The surface covered by this nanobody lay on a SAM domain-containing protein from teleost fish, where several helices and their adjoining loops presented a mixture of charged, polar and nonpolar side chains.

Target sequence: MGHSCDISRMHCGIFVSKRVSLWSVEDVFEWVKDQFPAHTSMLHTAIIQHAISGRALLRLKDYHLEVLGVESEQQQKEILQDLLLLRVQEEINELSDICSATSAGL

Starting nanobody: QLQLVESGGGLVQAGGSLRLSCTASGSTVTEGWFRQGPGKEREFVAVIDVENGAAYYVDSVKGRFTISRDNAKNTLYLQMNSLKSEDTAVYYCAAKQDPSGVFWAYWGKGTRVTVSS

Predicted complex (target, then binder):
């Protein structure tokens, strides 16, 4: 369970307003702009050119990043670390939704 | 299999206009235009989200090219105005059917655009 999950999804809304799996390409770009300000230009180009939605974002691997133009191994590692955190947060949000629905149904 | 068929290429004078079309044989979620100039790698031109109509362009064509879609005809367009010799290329349409796909899965055969000076 995520530590912010003590707060109901409604109370956590300022940090997570939309499930990553529902993110449009525009949502992905806004997240990237906020998350990787030093890499925004390169990642913006890749995200737009390949139309990377939230579902695709959650599936990115090092070989995807290389083809998308992120050729530096160090930059790939930095991006993949933040993507891992994003995936973990998405899993926590899924668990939080399950816990809330189960509690309501009880 | 999804099929994409481009049309509308041809020879045009610099400063002129041309409209490319691409008809898809099935549903898509994202569509785009790419081009490959002589001796160059294929490059991104424009993309549109099929559902919400959001569009993005490479900087070199902003203000000159417009991507659009007629959902009833399942047809993608690229309106190209103020054409320059640098726009000479084979233009390809591309599509995604799966929003979780990372790479463009479907490609047309291309239509040739030649801009004479």
């Amino acid at each position: 369970m995520g530590h912010s999950c003590d707060i109901s999804r409604m109370h956590c809304g300022i940090f997570v307003s939309k499930r990553v799996s529902l993110w449009s390409v525009e949502d992905v770009f806004e997240w990237v702009k906020d998350q990787f300000p030093a890499h925004t230009s390169m990642l913006h180009t890749a995200i737009i050119q390949h139309a990377i939605s939230g579902r695709a974002l959650l599936r990115l691997k090092d070989y995807h990043l290389e083809v998308l133009g992120v050729e530096s191994e160090q930059q790939q590692k930095e991006i993949l670390q933040d993507l891992l955190l994003l995936r973990v947060q998405e899993e926590i949000n899924e668990l939080s939704d399950i816990c809330s629905a189960t509690s309501a149904g009880l | 299999q999804l099929q994409l068929v481009e049309s509308g290429g041809g020879l045009v004078q610099a400063g002129g206009s041309l409209r490319l079309s691409c008809t898809a044989s099935g549903s898509t979620v994202t569509e785009g235009w790419f081009r490959q100039g002589p001796g160059k790698e294929r490059e991104f031109v424009a993309v549109i989200d099929v559902e919400n109509g959001a569009a993005y362009y490479v900087d070199s064509v902003k203000g000159r090219f417009t991507i659009s879609r007629d959902n009833a005809k399942n047809t993608l367009y690229l309106q190209m105005n103020s054409l320059k010799s640098e726009d000479t290329a084979v233009y390809y349409c591309a599509a995604k059917q799966d929003p979780s796909g990372v790479f463009w899965a479907y490609w047309g055969k291309g239509t040739r655009v030649t801009v004479s000076s």

Every structure and outcome described here was computed by prediction, and none was measured. Numbering runs sequentially along each chain and follows no antibody convention. Each candidate carried substitutions in the incumbent, the best binder design up to that point.

The first candidate changed Ser100 to Asp and Gly101 to Ala in the binder's third hypervariable loop. The starting design had no reliable placement from which to read contacts. With these substitutions, the binder was predicted to bind far better, and it became the incumbent. Asp100 formed salt bridges with target Arg55 and Arg59, while Ala101 grazed target Ala56. Contact with the arginines and a stiffer loop may both have helped.

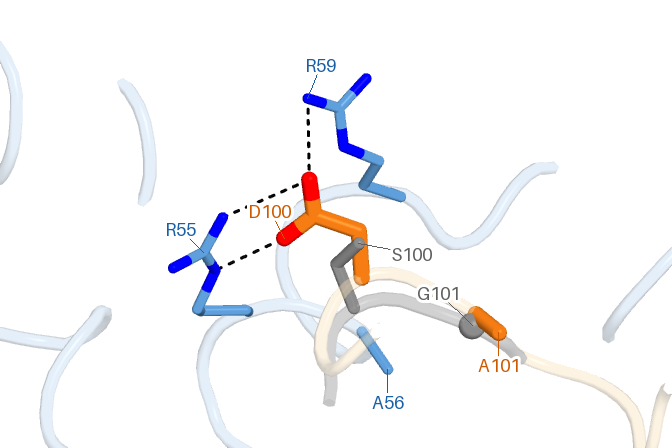
Ser100 to Asp and Gly101 to Ala, with old side chains gray, new ones orange, and target Arg55, Ala56 and Arg59 blue. Throughout, dashed lines are the polar contacts of just the one model drawn; the discussion ignores those that don't recur across predictions.

Thr30 to Ser, Val47 to Leu and Phe103 to Tyr came next. The first two positions had only brushed the target, whereas Phe103 lay against its His50, His64, Val67 and Leu68. Under these substitutions, predicted binding was worse. Leu47 settled against target Ile48 and Ala51, but Tyr103 lost His50 and Leu68, suggesting that its hydroxyl suited this partly nonpolar patch poorly.

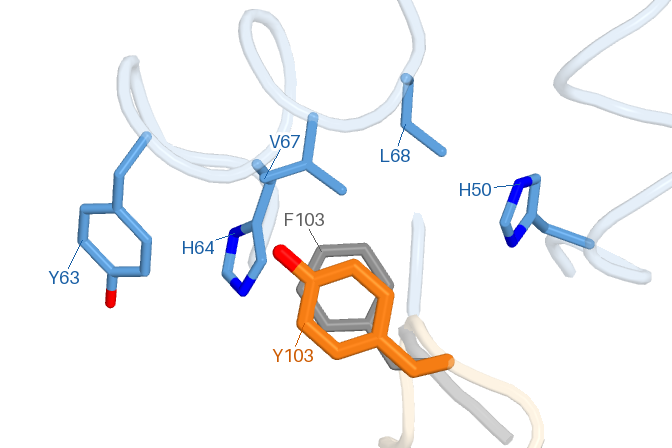
Phe103 to Tyr beside target His50, His64, Val67 and Leu68.

Tyr56 to Arg, at a position resting on target Ile48, was paired with Phe103 to Met in the His64 patch. Of the two designs, the incumbent was by far the better predicted binder. Arg56 gained a salt bridge to target Glu26, but Met103 reached neither Val67 nor Leu68. A flexible chain probably could not replace the ring's broad face.

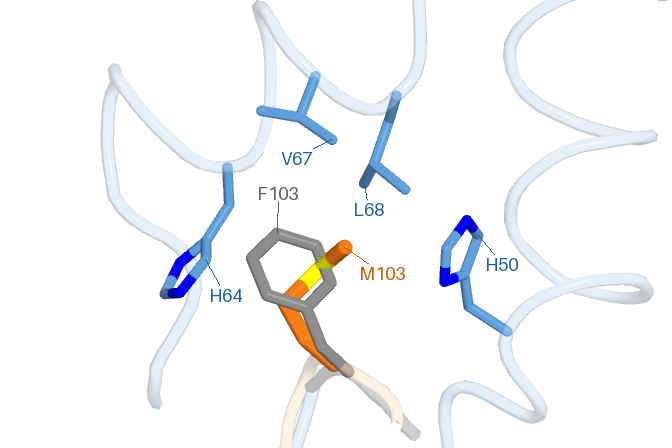
Phe103 to Met beside target His50, His64, Val67 and Leu68.

Asp100 to Glu lengthened the arginines' partner, and Val102 to Ala shortened a side chain touching target Ala56, Leu60 and His64. With both included, the binder was expected to fall far short of the incumbent. No reliable pose remained. Lost nonpolar packing or a misplaced carboxylate could have been responsible.

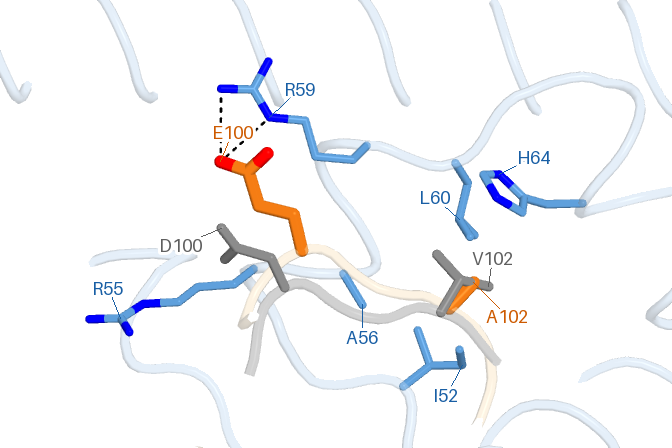
Val102 to Ala and Asp100 to Glu near target Arg55, Arg59, Leu60 and His64.

Val102 to Ile and Phe103 to Asp altered neighbours that together covered target Leu60, His64, Val67 and Leu68. According to the model, they probably lowered affinity greatly. The binder could not be placed with confidence, perhaps because burying a carboxylate against nonpolar residues is costly.

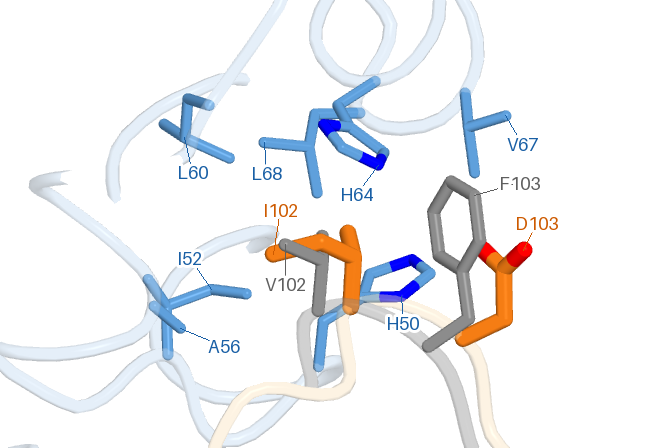
Val102 to Ile and Phe103 to Asp near target Leu60, His64, Val67 and Leu68.

Glu31 to Met and Asp49 to Glu replaced binder residues that had no consistent target contact. With these in place, modelled binding improved, and the candidate became the incumbent. Glu49 met target Ser24 and Val25 and hydrogen-bonded to the Val25 backbone, while binder Tyr56 gained contact with target Glu26. Met31 stayed unengaged, so glutamate's longer reach was the likelier explanation, although it was not tested alone.

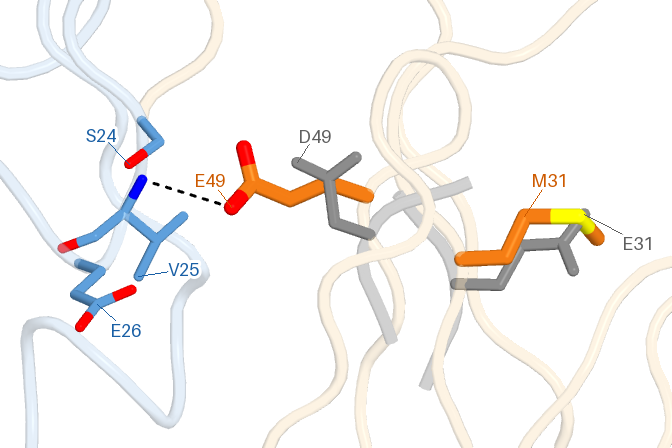
Asp49 to Glu and Glu31 to Met, with target Ser24, Val25 and Glu26.

Tyr56 to Trp was combined with Lys96 to Ser. The tyrosine had touched target Val25, Glu26 and Ile48 and hydrogen-bonded to the Glu26 backbone; the lysine had bonded to the target backbone at His50 and Ala51. Under this pair, computed binding was far worse. No dependable pose emerged, plausibly because neither replacement could reproduce those hydrogen bonds.

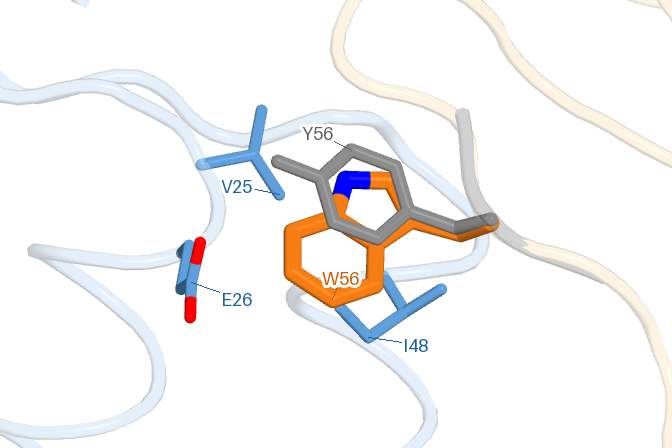
Tyr56 to Trp, laid onto the earlier pose, near target Val25, Glu26 and Ile48.

Tyr56 to Ile changed the same partner of target Glu26, while Val102 to Tyr changed the residue against target Leu60 and His64. Between candidate and incumbent, the prediction strongly favored the incumbent. The candidate's placement was uncertain. Isoleucine lacked the hydrogen-bonding hydroxyl, and tyrosine may have crowded the valine's site.

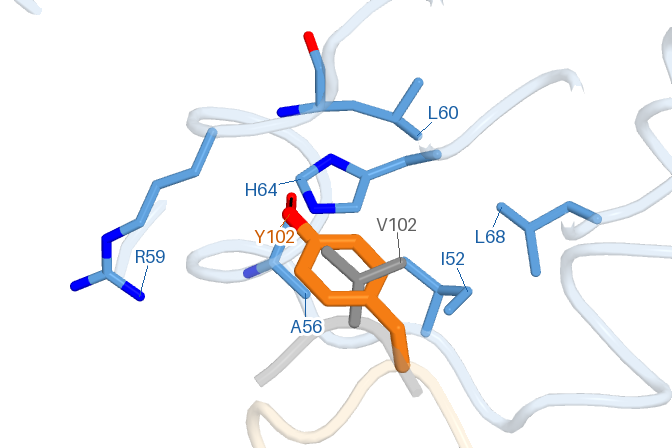
Val102 to Tyr near target Ala56, Leu60 and His64.

Tyr56 to Val, Pro99 to Ala and Phe103 to Trp altered contacts with target Glu26, Arg55 and the His64 patch, respectively. Carrying all three, the binder was expected to trail the incumbent badly. It found no convincing pose. Tryptophan may have been too bulky, but either accompanying substitution could also have contributed.

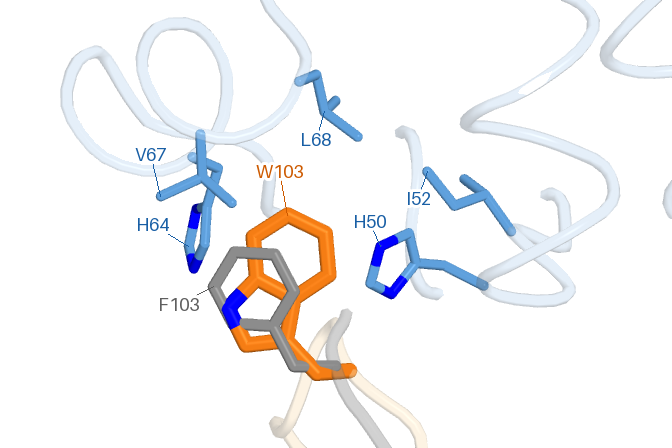
Phe103 to Trp beside target His50, His64, Val67 and Leu68.

Pro99 to Asn and Ala101 to Thr replaced residues that rested on target Arg55 and brushed target Ala56. In the model, they probably left affinity about the same, and the incumbent stayed. Asn99 kept the Arg55 contact and hydrogen-bonded through its backbone to target Ser53 and Ala56, while Thr101 remained peripheral. The added bonds brought no evident benefit.

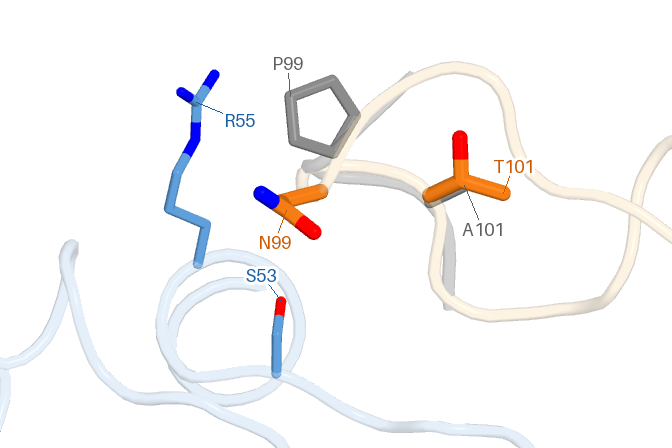
Pro99 to Asn and Ala101 to Thr near target Ser53 and Arg55.

Val47 to Gln accompanied Trp104 to Leu. The valine had grazed target Ile48 and Ala51; the tryptophan had covered target His50 and Ala51 and hydrogen-bonded to the Gln49 backbone. With both substitutions, the binder was predicted to bind far worse. Gln47 met Ala51, but Leu104 only skimmed the target, and binder Glu49 and Tyr56 lost their hydrogen bonds. Removing the indole may have loosened the wider interface.

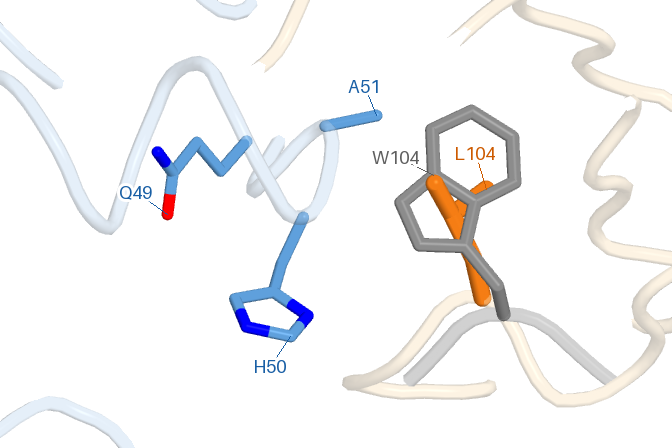
Trp104 to Leu beside target Gln49, His50 and Ala51.

Pro99 to Gln and Trp104 to Thr changed the contacts with target Arg55 and with Gln49 through Ala51. Under these substitutions, modelled binding was far worse. The pose became unreliable, consistent with threonine being too small to supply the indole's packing and reach.

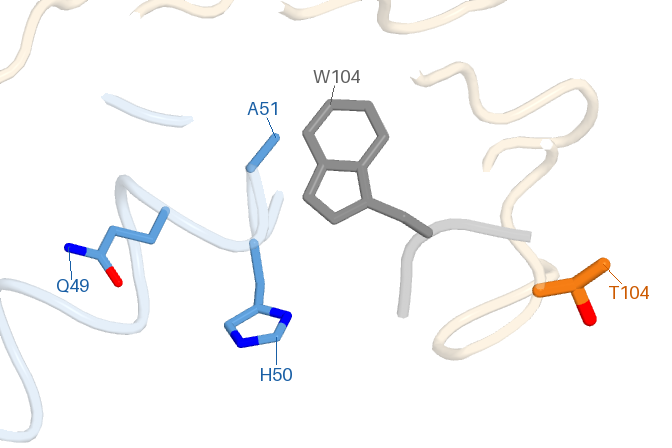
Trp104 to Thr, laid onto the earlier pose, beside target Gln49, His50 and Ala51.

Val47 to Met, Asp100 to Val and Val102 to Met altered a light contact near target Ile48, the salt bridges, and the packing on target Leu60 and His64. Of the two designs, the incumbent was predicted to be much the better binder. No trustworthy pose remained. Valine probably offered the arginines little, and either methionine might have fitted poorly.

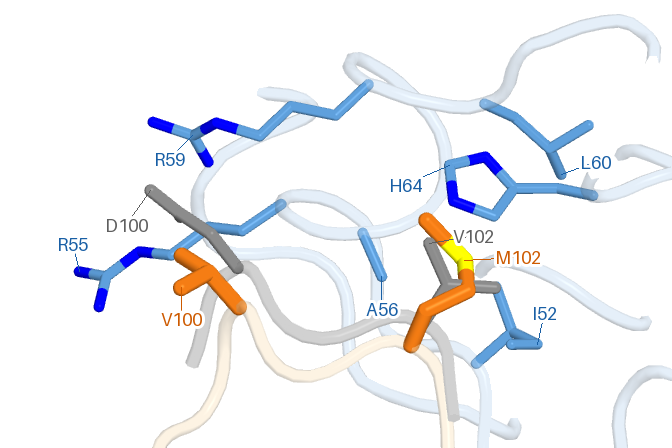
Val102 to Met and Asp100 to Val near target Arg55, Arg59, Leu60 and His64.

Asp100 to Phe replaced the salt-bridging residue, alongside Phe103 to Tyr in the target's His64 patch. With both included, the binder was expected to underperform the incumbent. Phe100 lay against target Arg55 and Arg59, while Tyr103 again lost His50 and Leu68. That recurring loss cast suspicion on Tyr103, leaving the effect of Phe100 unresolved.

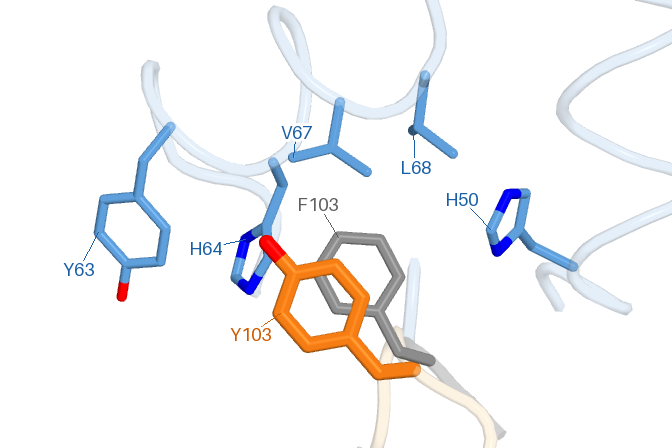
Phe103 to Tyr beside target His50, His64, Val67 and Leu68.

Asp100 to Arg and Phe103 to Thr revisited the same contacts. By the model's estimate, they probably reduced affinity sharply. The binder had no settled placement. Arg100 may have repelled the target arginines, and threonine would have covered little of the phenylalanine's patch.

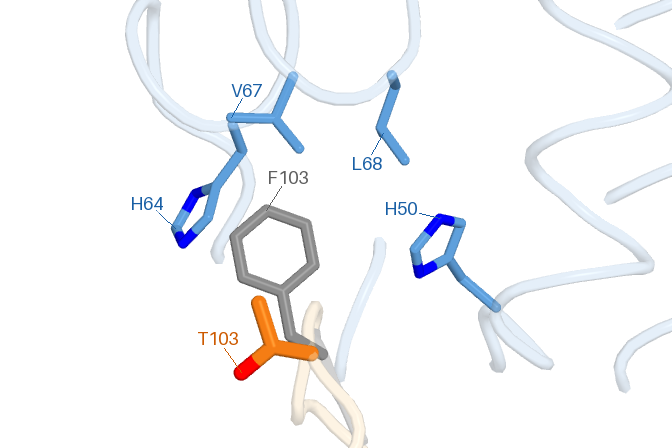
Phe103 to Thr, laid onto the earlier pose, beside target His50, His64, Val67 and Leu68.

Thr30 to Ile, Lys96 to Arg and Asp100 to Ala changed a glancing contact with target Ala51, the hydrogen bonds to target His50 and Ala51, and the salt bridges. With these in place, predicted binding was far weaker. No reliable pose was found. Alanine probably left the target arginines unpartnered, and Arg96 may have preserved charge without preserving geometry.

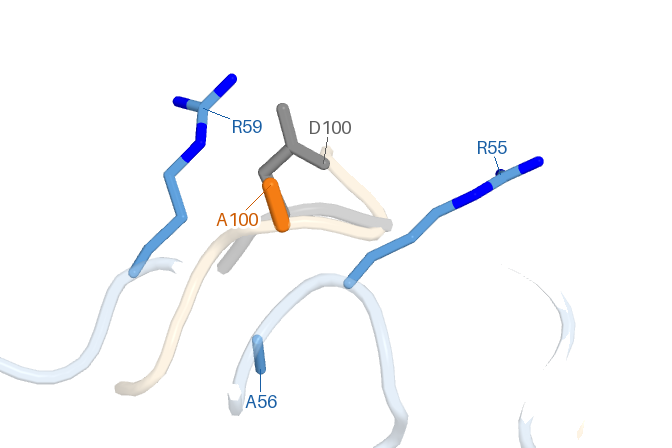
Asp100 to Ala near target Arg55, Ala56 and Arg59.

Pro99 to Glu and Trp104 to Met replaced the rings lying on target Arg55 and on His50 and Ala51. Under this pair, computed binding was worse. Glu99 added hydrogen bonds to target Ser53 and Ala56, but Met104 only brushed Gln49 and His50. The missing indole likely outweighed any gain.

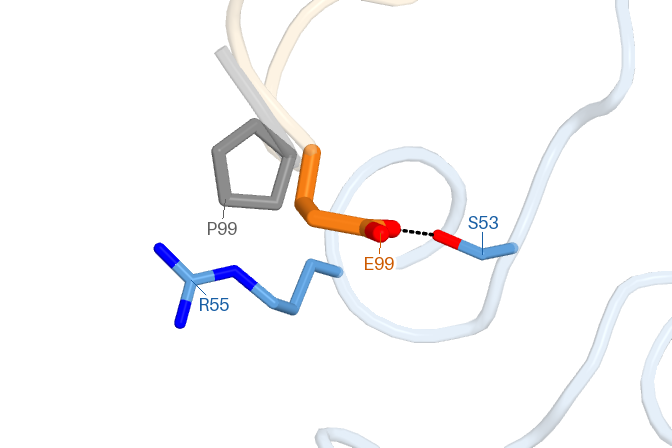
Pro99 to Glu near target Ser53 and Arg55.

Thr30 to Tyr and Ala101 to Met enlarged residues that had grazed target Ala51 and Ala56. Neither candidate nor incumbent was clearly the better predicted binder, so the incumbent stayed. Tyr30 reached target Val25, Ala51 and Ser53, and binder Asp98 formed a salt bridge with target Arg55. Binder Glu49 and Tyr56 lost some contacts, however, which may have cancelled the gains.

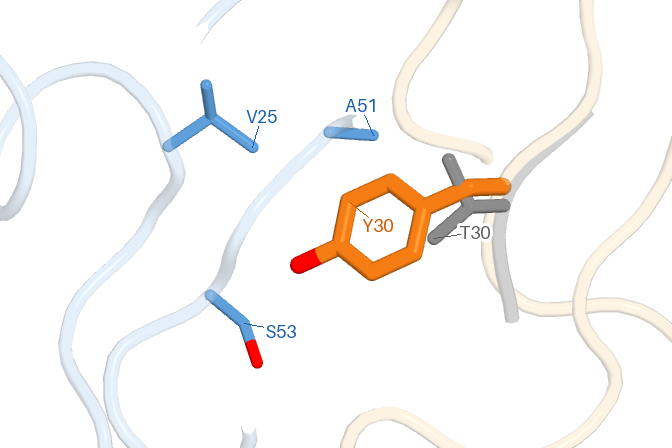
Thr30 to Tyr near target Val25, Ala51 and Ser53.

Thr30 to Ala, Glu51 to Gly and Asp100 to Tyr were made together. Thr30 had brushed target Ala51, binder Glu51 had no regular partner, and Asp100 had held the salt bridges. With all three included, the binder was expected to outbind the incumbent, which it replaced. Ala30 still grazed the target, Gly51 stayed unengaged, and Tyr100 lay against target Arg55 and Arg59. Cation–π attraction may have compensated for the salt bridges, though the other substitutions could have contributed indirectly.

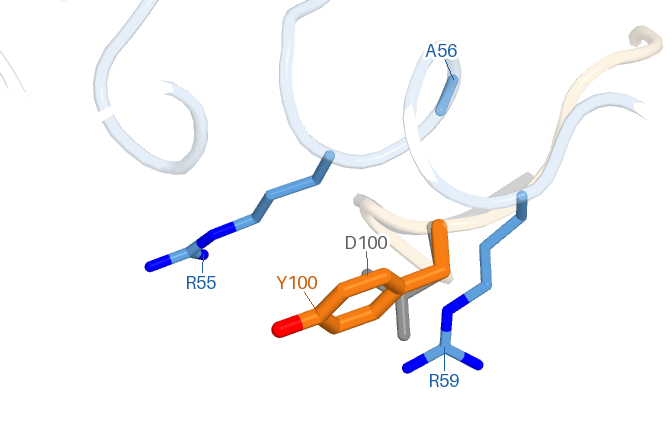
Asp100 to Tyr near target Arg55, Ala56 and Arg59.

This candidate was the best of the series, with a confidently modelled interface and far better predicted binding than the start. It differed from the start by Ala30, Met31, Glu49, Gly51, Tyr100 and Ala101.

Final nanobody: QLQLVESGGGLVQAGGSLRLSCTASGSTVAMGWFRQGPGKEREFVAVIEVGNGAAYYVDSVKGRFTISRDNAKNTLYLQMNSLKSEDTAVYYCAAKQDPYAVFWAYWGKGTRVTVSS

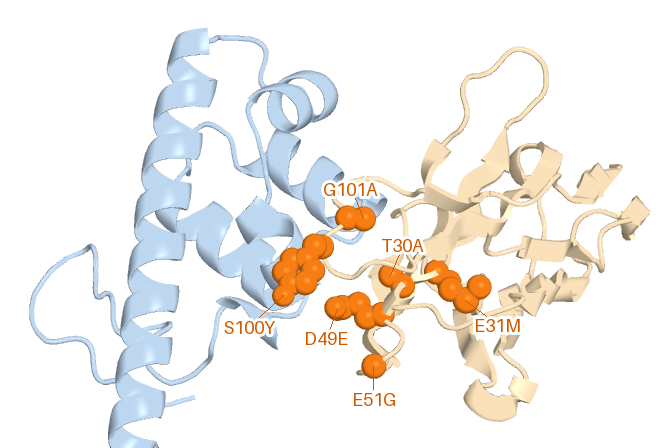
The final complex, with the target pale blue, the binder pale orange, and side chains that differ from the start as orange spheres.

The predictions favored a binder with a closely fitted nonpolar core: compact Val102 on target Leu60 and His64, Phe103 across His50, His64, Val67 and Leu68, and Trp104 over His50 and Ala51 with a hydrogen bond to Gln49. Binder Phe44, never varied, added packing on target Ile48 and Gln49. Around this core, they favored side chains able to hydrogen-bond to the target backbone, namely Glu49, Tyr56 and Lys96. Opposite target Arg55 and Arg59, binder position 100 accommodated aspartate or, in the best design, tyrosine, so a negative charge was not essential.

Binder positions 30, 99 and 101 tolerated some variation, although extra contacts there brought no clear predicted gain. Every candidate that replaced Tyr56, Lys96, Val102, Phe103 or Trp104 ranked lower, as did those with a small aliphatic or positive residue at position 100. Because substitutions always came in groups, these were patterns to avoid, and the cost of each single change remained uncertain.